A lysine on a helix near the end of our target, a bacterial DNA-binding transcriptional regulator, offers a binder two things: a charged tip and a greasy stem. Our starting nanobody meets the tip with a glutamate and lays a leucine and a valine alongside. Every structure here, and every gain, loss or tie, is computed rather than measured.

The target: MNNYRTKKLKRLATALLIAKDETQMLNFLRDLCTLEELEELGSRFQVVELLAAGKSYREIAKLAKVSTTTITRISHWLVHGEGGYRAVLSKLKKSKKSAK

The starting nanobody: EVQLVESGGGVVQPGRSLRLSCAASGFSFVISAMHWVRQAPGKGLEWIGNIDLAGEINYNPSLKSLVTISRDDSTNTLYLQMNSLRAEDTAIYYCARELLTFDDDGDVTGIIVYWGKGTLVTVSS

We number each chain sequentially, without an antibody scheme, which makes that lysine K93. The binder's CDR3 covers it and nearby L89 and L92, CDR2 reaches target R86 and K94, and CDR1 rests against target L78 and V79.

## Mutant 1

We begin with L100Y and D107Y in CDR3, and predicted affinity falls sharply. Binder L100 lies against target L89 and K93, while D107 has no stable partner. The mutant cannot be placed reliably, so we cannot tell which replacement is responsible.

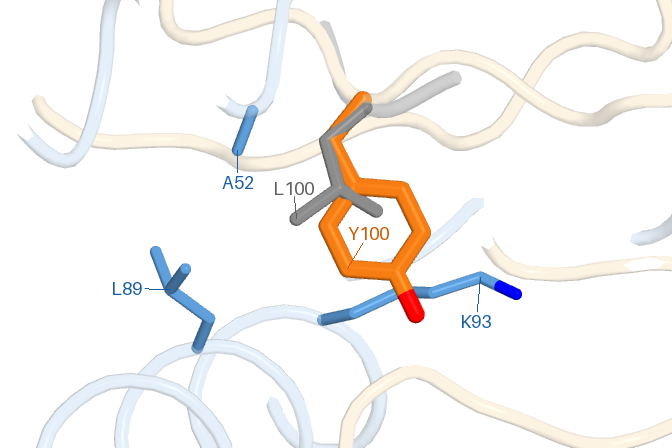
L100Y beside target A52, L89 and K93, with the old side chain gray, the new one orange and the target blue. Dashes in these pictures mark polar contacts in a single prediction; the text counts only contacts that most of the models share.

## Mutant 2

With S28T in CDR1 and G110D in CDR3, the design ranks far lower. The original serine grazes target V79, and the glycine grazes K93. An aspartate near a lysine sounds attractive, yet no dependable binding geometry emerges; perhaps there is no room for it.

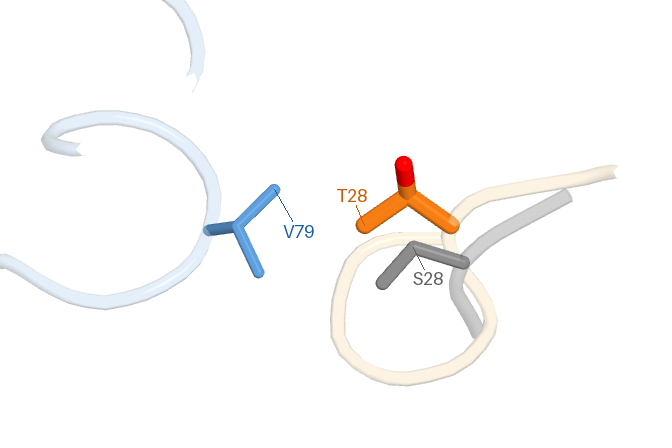
S28T near target V79, with the mutant laid onto the earlier design's pose.

## Mutant 3

F29I, alone in CDR1, gives a better predicted binder. Neither side chain steadily touches the target, but binder S28, L53 and L99 now settle against target V79, S90 and A53, respectively. That suggests an indirect effect on how the loops sit. We carry F29I forward.

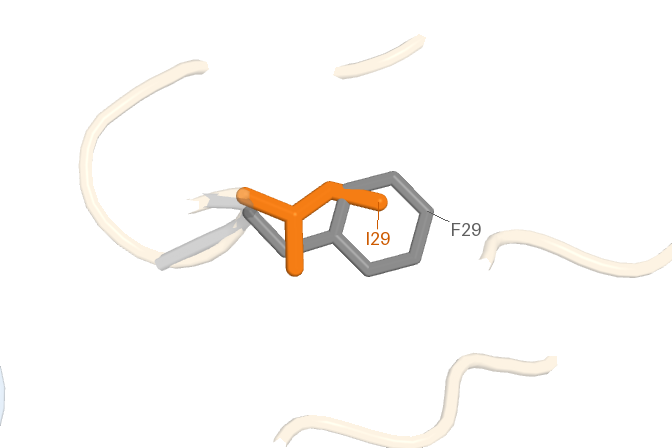
F29I, with no target residue close enough to draw.

## Mutant 4

F102Y adds a hydroxyl in CDR3, and the modelled interface deteriorates. Phenylalanine lies against target E49 and L89; tyrosine exchanges that for a hydrogen bond to E49. The polar bond apparently fails to repay the lost packing.

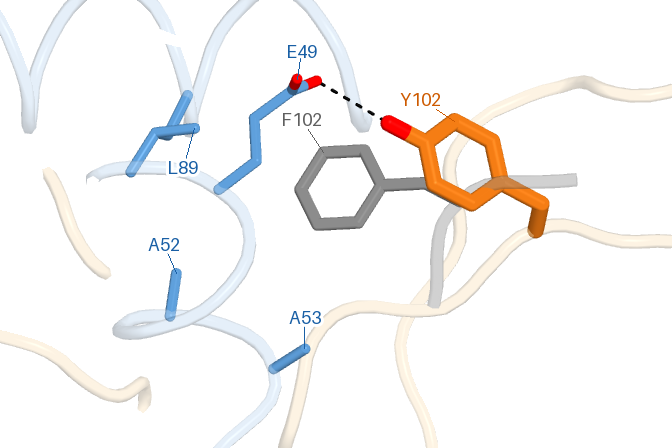
F102Y among target E49, A52, A53 and L89.

## Mutant 5

D107V and I111E, both in CDR3, leave predicted affinity about level. In the best design so far, D107 forms a salt bridge with target K96. Valine gives that up, so the bridge looks dispensable. Position 111 has no lasting contact either way, and we keep neither replacement.

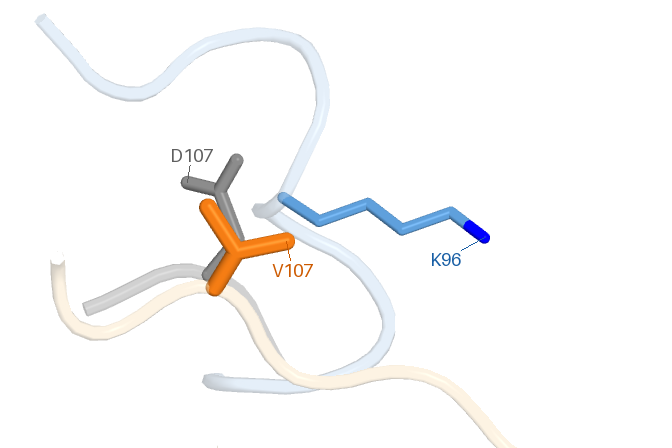
D107V beside target K96.

## Mutant 6

Next come V30W in CDR1 and T109Q in CDR3, which rank lower. Binder V30 touches both target V79 and R86, whereas tryptophan retains only R86. Position 109 stays unengaged, so a poor fit of the large ring is plausible, though not isolated.

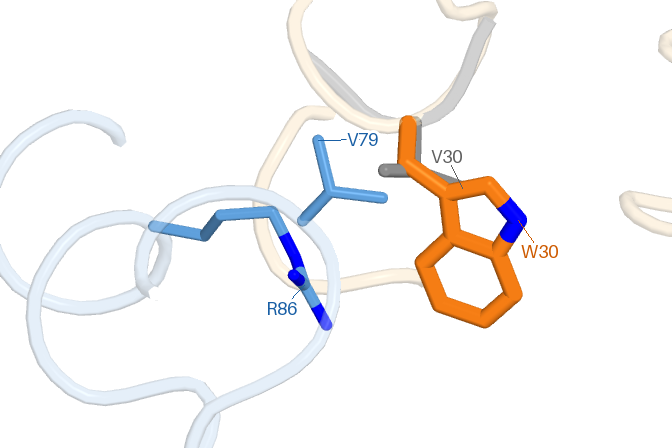
V30W with target V79 and R86.

## Mutant 7

L53D in CDR2 and L99I in CDR3 make a poorer predicted binder. The aspartate gains a salt bridge to target K93 but loses L89, and the isoleucine keeps target A53 but loses G54. The binder also shifts. Again, a new polar contact seems not to compensate for packing.

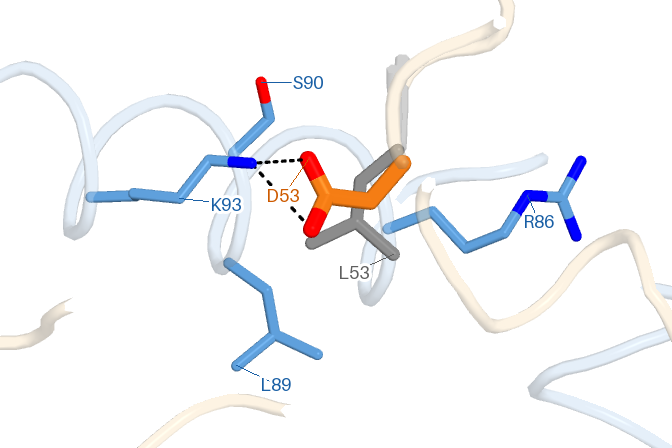
L53D among target R86, L89, S90 and K93.

## Mutant 8

Now take D107Y alone: the ranking hardly moves. This CDR3 position trades its salt bridge with target K96 for contact with K94, another sign that it is tolerant. The best design so far stays as it is.

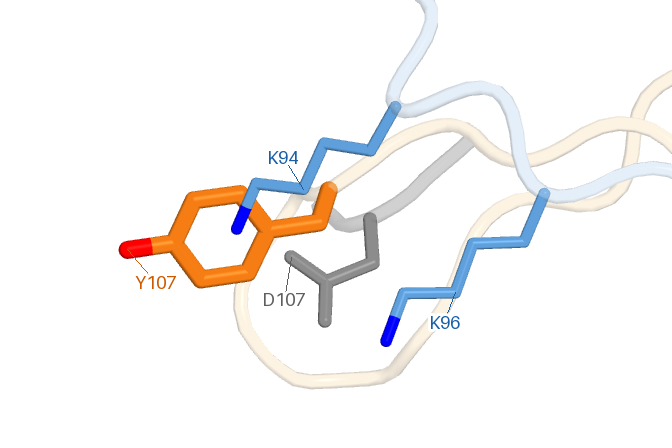
D107Y with target K94 and K96.

## Mutant 9

With A33P in CDR1 and N58E in CDR2, predicted affinity rises. Neither position holds a steady target contact, before or after. Nearby, binder D52 gains a hydrogen bond to target S90, and L53 a backbone hydrogen bond to R86, although some packing is lost. The loops may be seated differently, but we cannot divide the credit. Both replacements stay.

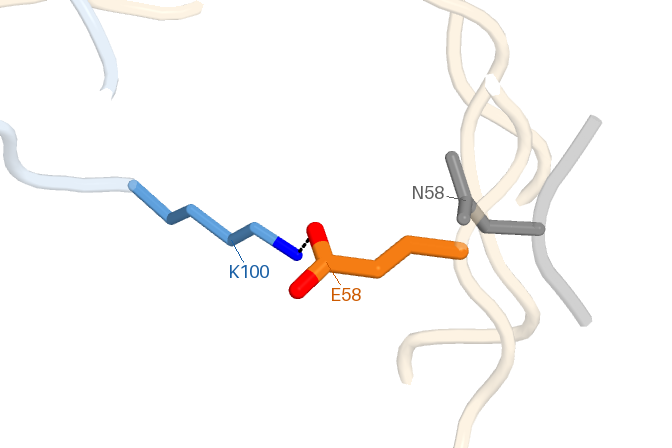
N58E and target K100.

## Mutant 10

Combine S28R in CDR1 with F102L in CDR3, and the design ranks lower. Arginine preserves the serine's contact with target V79. Leucine, however, only brushes target E49, where phenylalanine covers E49, A52 and L89. The missing ring is the likelier cause.

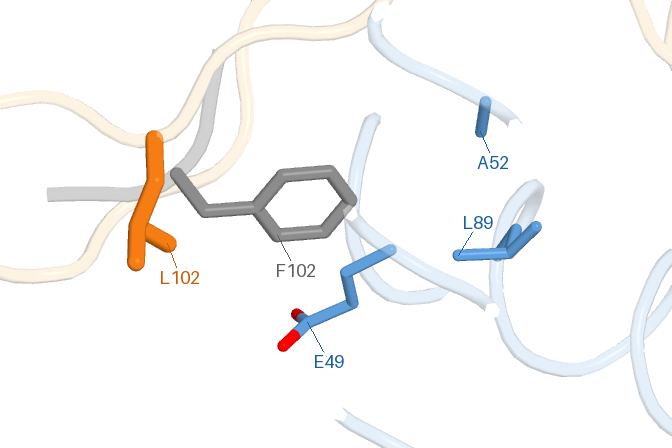
F102L near target E49, A52 and L89.

## Mutant 11

After D107M and G110Y in CDR3, the modelled interface deteriorates badly. Position 107 is disengaged in both designs. The tyrosine leans on target K93 and bonds to the L89 backbone, but the binder moves, losing the D52 salt bridge to target K94, the L53 bond to R86 and the L100 contact with K93. Bulk in place of glycine may push it aside.

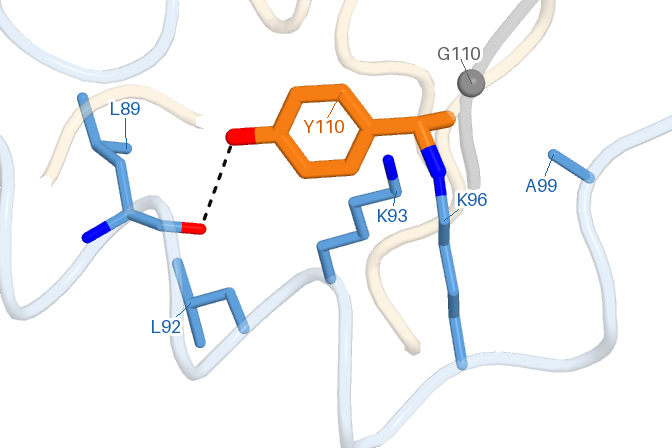
G110Y among target L89, L92, K93, K96 and A99.

## Mutant 12

A54K and E56D in CDR2 lower predicted affinity. Lysine makes fuller contact with target A87 and S90 than alanine does, and aspartate keeps the salt bridge to target K94. These contacts do not explain the loss.

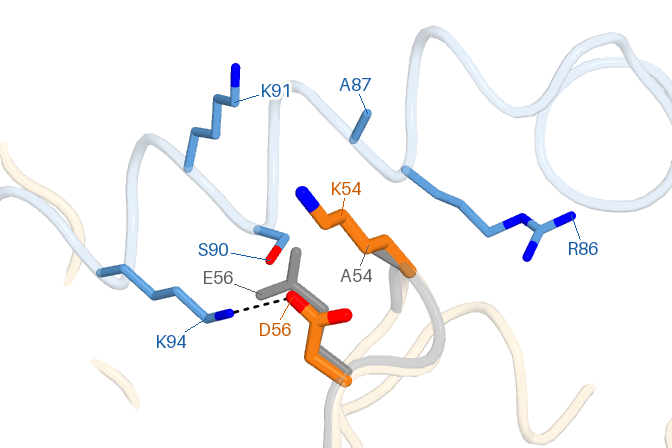
A54K and E56D with target R86, A87, S90, K91 and K94.

## Mutant 13

Pairing I31L in CDR1 with F102L yields a much poorer predicted binder. Binder L31 keeps target L78 and adds V79, but L102 again only skims E49, and binder E56 loses its bridge to target K94. Leucine may simply lack the reach of the ring.

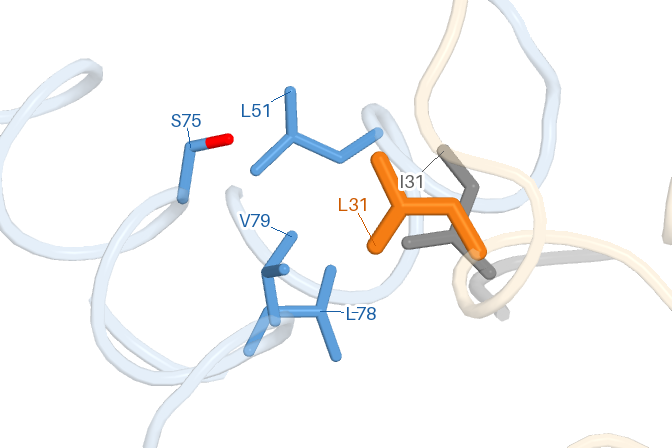
I31L among target L51, S75, L78 and V79.

## Mutant 14

V30Q in CDR1 and G110Q in CDR3 send predicted affinity steeply down. One puts a polar group where valine meets target V79 and R86; the other adds a long side chain beside target K93. The mutant has no trustworthy placement, so either could be at fault.

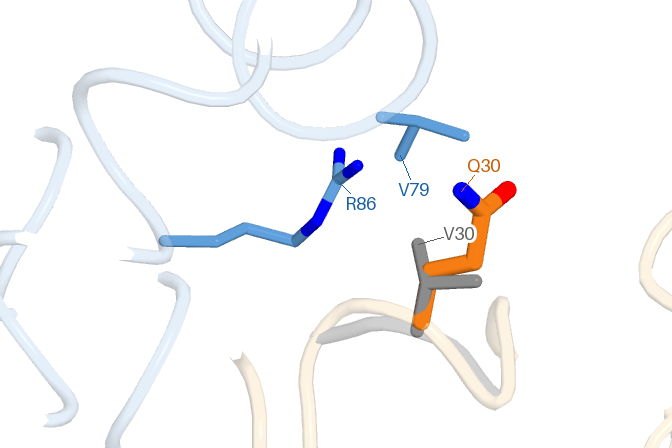
V30Q near target V79 and R86.

## Mutant 15

The CDR2 pair L53F and A54D ranks lower. Phenylalanine spreads onto target A52 and S90, but the backbone bond to R86 disappears, and the aspartate only grazes S90. Binder F102 meanwhile loses target A52 and L89, so the two rings may compete for one surface.

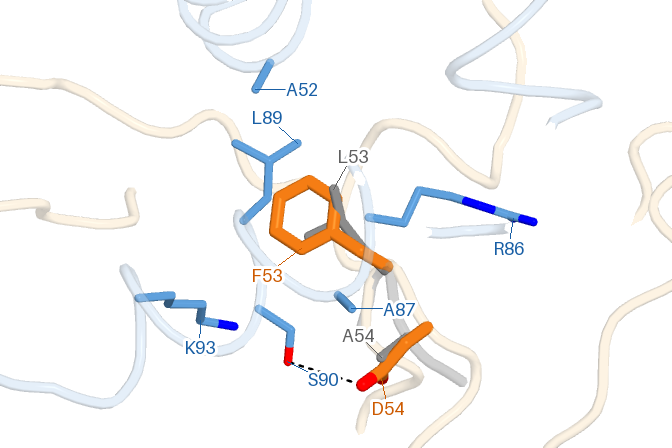
L53F and A54D with target A52, R86, A87, L89, S90 and K93.

## Mutant 16

With L53G in CDR2 and G110N in CDR3, predicted affinity falls a long way. Glycine keeps the backbone bond to target R86 but has no side chain to lay against L89, and asparagine scarcely reaches target K93 and K96. The binder shifts, separating its D52 from target K94 and its F102 from A52 and L89. Lost packing and crowding could both contribute.

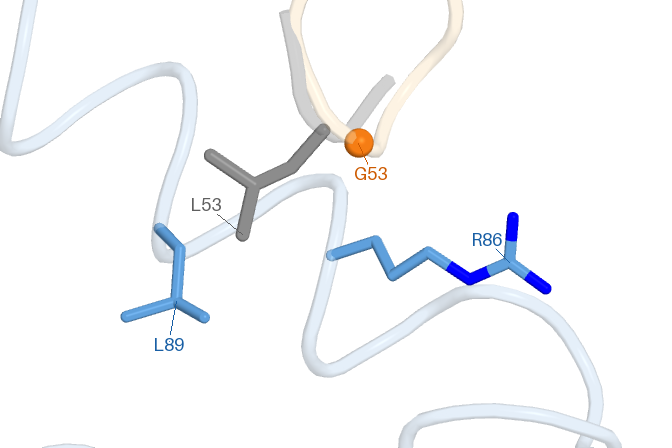
L53G beside target R86 and L89.

## Mutant 17

L100Y returns with T109G, also in CDR3, and the modelled interface improves. Tyrosine keeps the leucine's contacts with target A52 and K93, including a backbone-to-backbone hydrogen bond with A52. It adds packing against L89 and hydrogen bonds to the L89 and S90 backbone, while binder F102 gives up A52 and L89. The new glycine just brushes target K93.

Why is this so unlike the first mutant? Glycine may let the loop accommodate the ring, but other positions differ too, so that remains a guess. We keep both replacements.

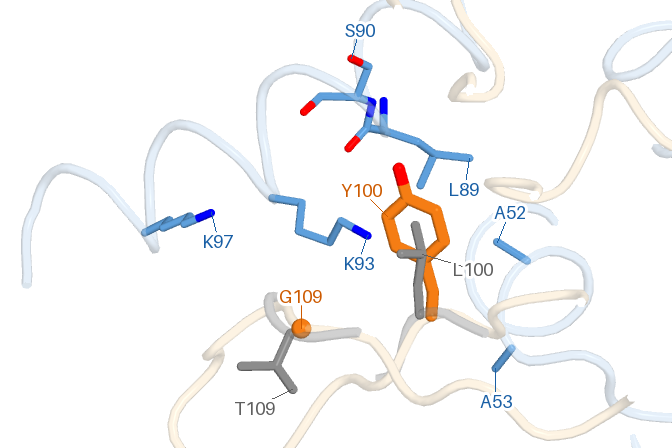
L100Y and T109G with target A52, A53, L89, S90, K93 and K97.

## Mutant 18

F102H and V108W in CDR3 rank far lower. Histidine loses target A53 and most of the contact with E49. Tryptophan touches only target L92, where valine also meets K93 and K96. Presumably one is too polar, the other too large, or both.

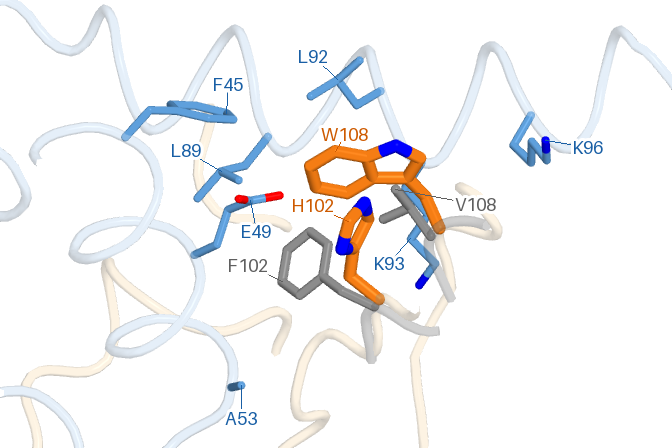
V108W and F102H with target F45, E49, A53, L89, L92, K93 and K96.

## Mutant 19

S28I in CDR1 and L99Y in CDR3 produce a far poorer predicted binder. Both keep their target partners: V79 for the first, A53 and G54 for the second. But binder Y100 now engages target E49 and loses K93 and its bond to the L89 backbone. The larger neighbour may be displacing it.

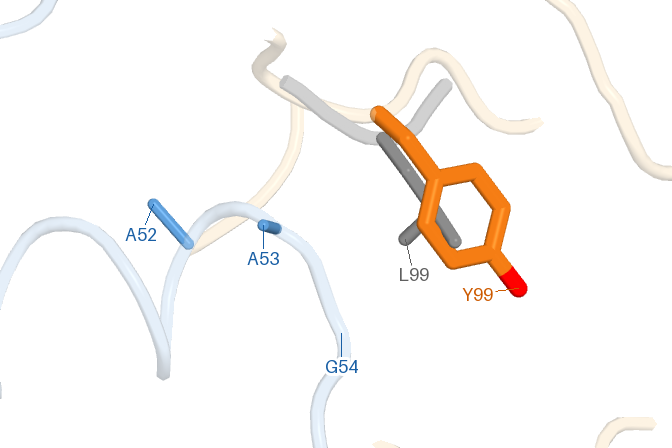
L99Y beside target A52, A53 and G54.

## What this target wants

The best design overall is mutant 17, which carries F29I, A33P, N58E, L100Y and T109G. It ranks far higher than the start, and its interface is predicted with confidence.

Its sequence: EVQLVESGGGVVQPGRSLRLSCAASGFSIVISPMHWVRQAPGKGLEWIGNIDLAGEIEYNPSLKSLVTISRDDSTNTLYLQMNSLRAEDTAIYYCARELYTFDDDGDVGGIIVYWGKGTLVTVSS

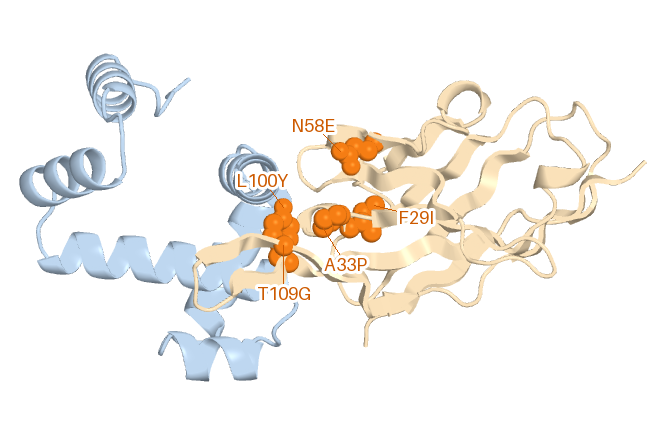
The final complex, with the target pale blue, the binder pale orange and side chains that differ from the start as orange spheres.

The predictions favor a hydrophobic centre around target L89 and the stem of K93. On the binder, that means leucine at 53, phenylalanine at 102, a compact valine at 108, and tyrosine at 100, at least alongside glycine at 109. Modest aliphatic side chains suit the edges: binder V30 and I31 against target V79 and L78, and binder L99 against target A53 and G54. Acidic groups complete the interface, with binder E98, E56 and D52 meeting target K93, K94 and S90, respectively.

Positions without steady contacts deserve attention, as F29I shows, while binder position 107 appears to need no salt bridge. The predictions favor keeping G110, since every mutant replacing it ranks far lower, although each also carries a second replacement. With the same caveat, they argue against large rings at 30, 53, 99 and 108. And they disfavor giving up close packing at 53 or 102 for an extra salt bridge or hydrogen bond.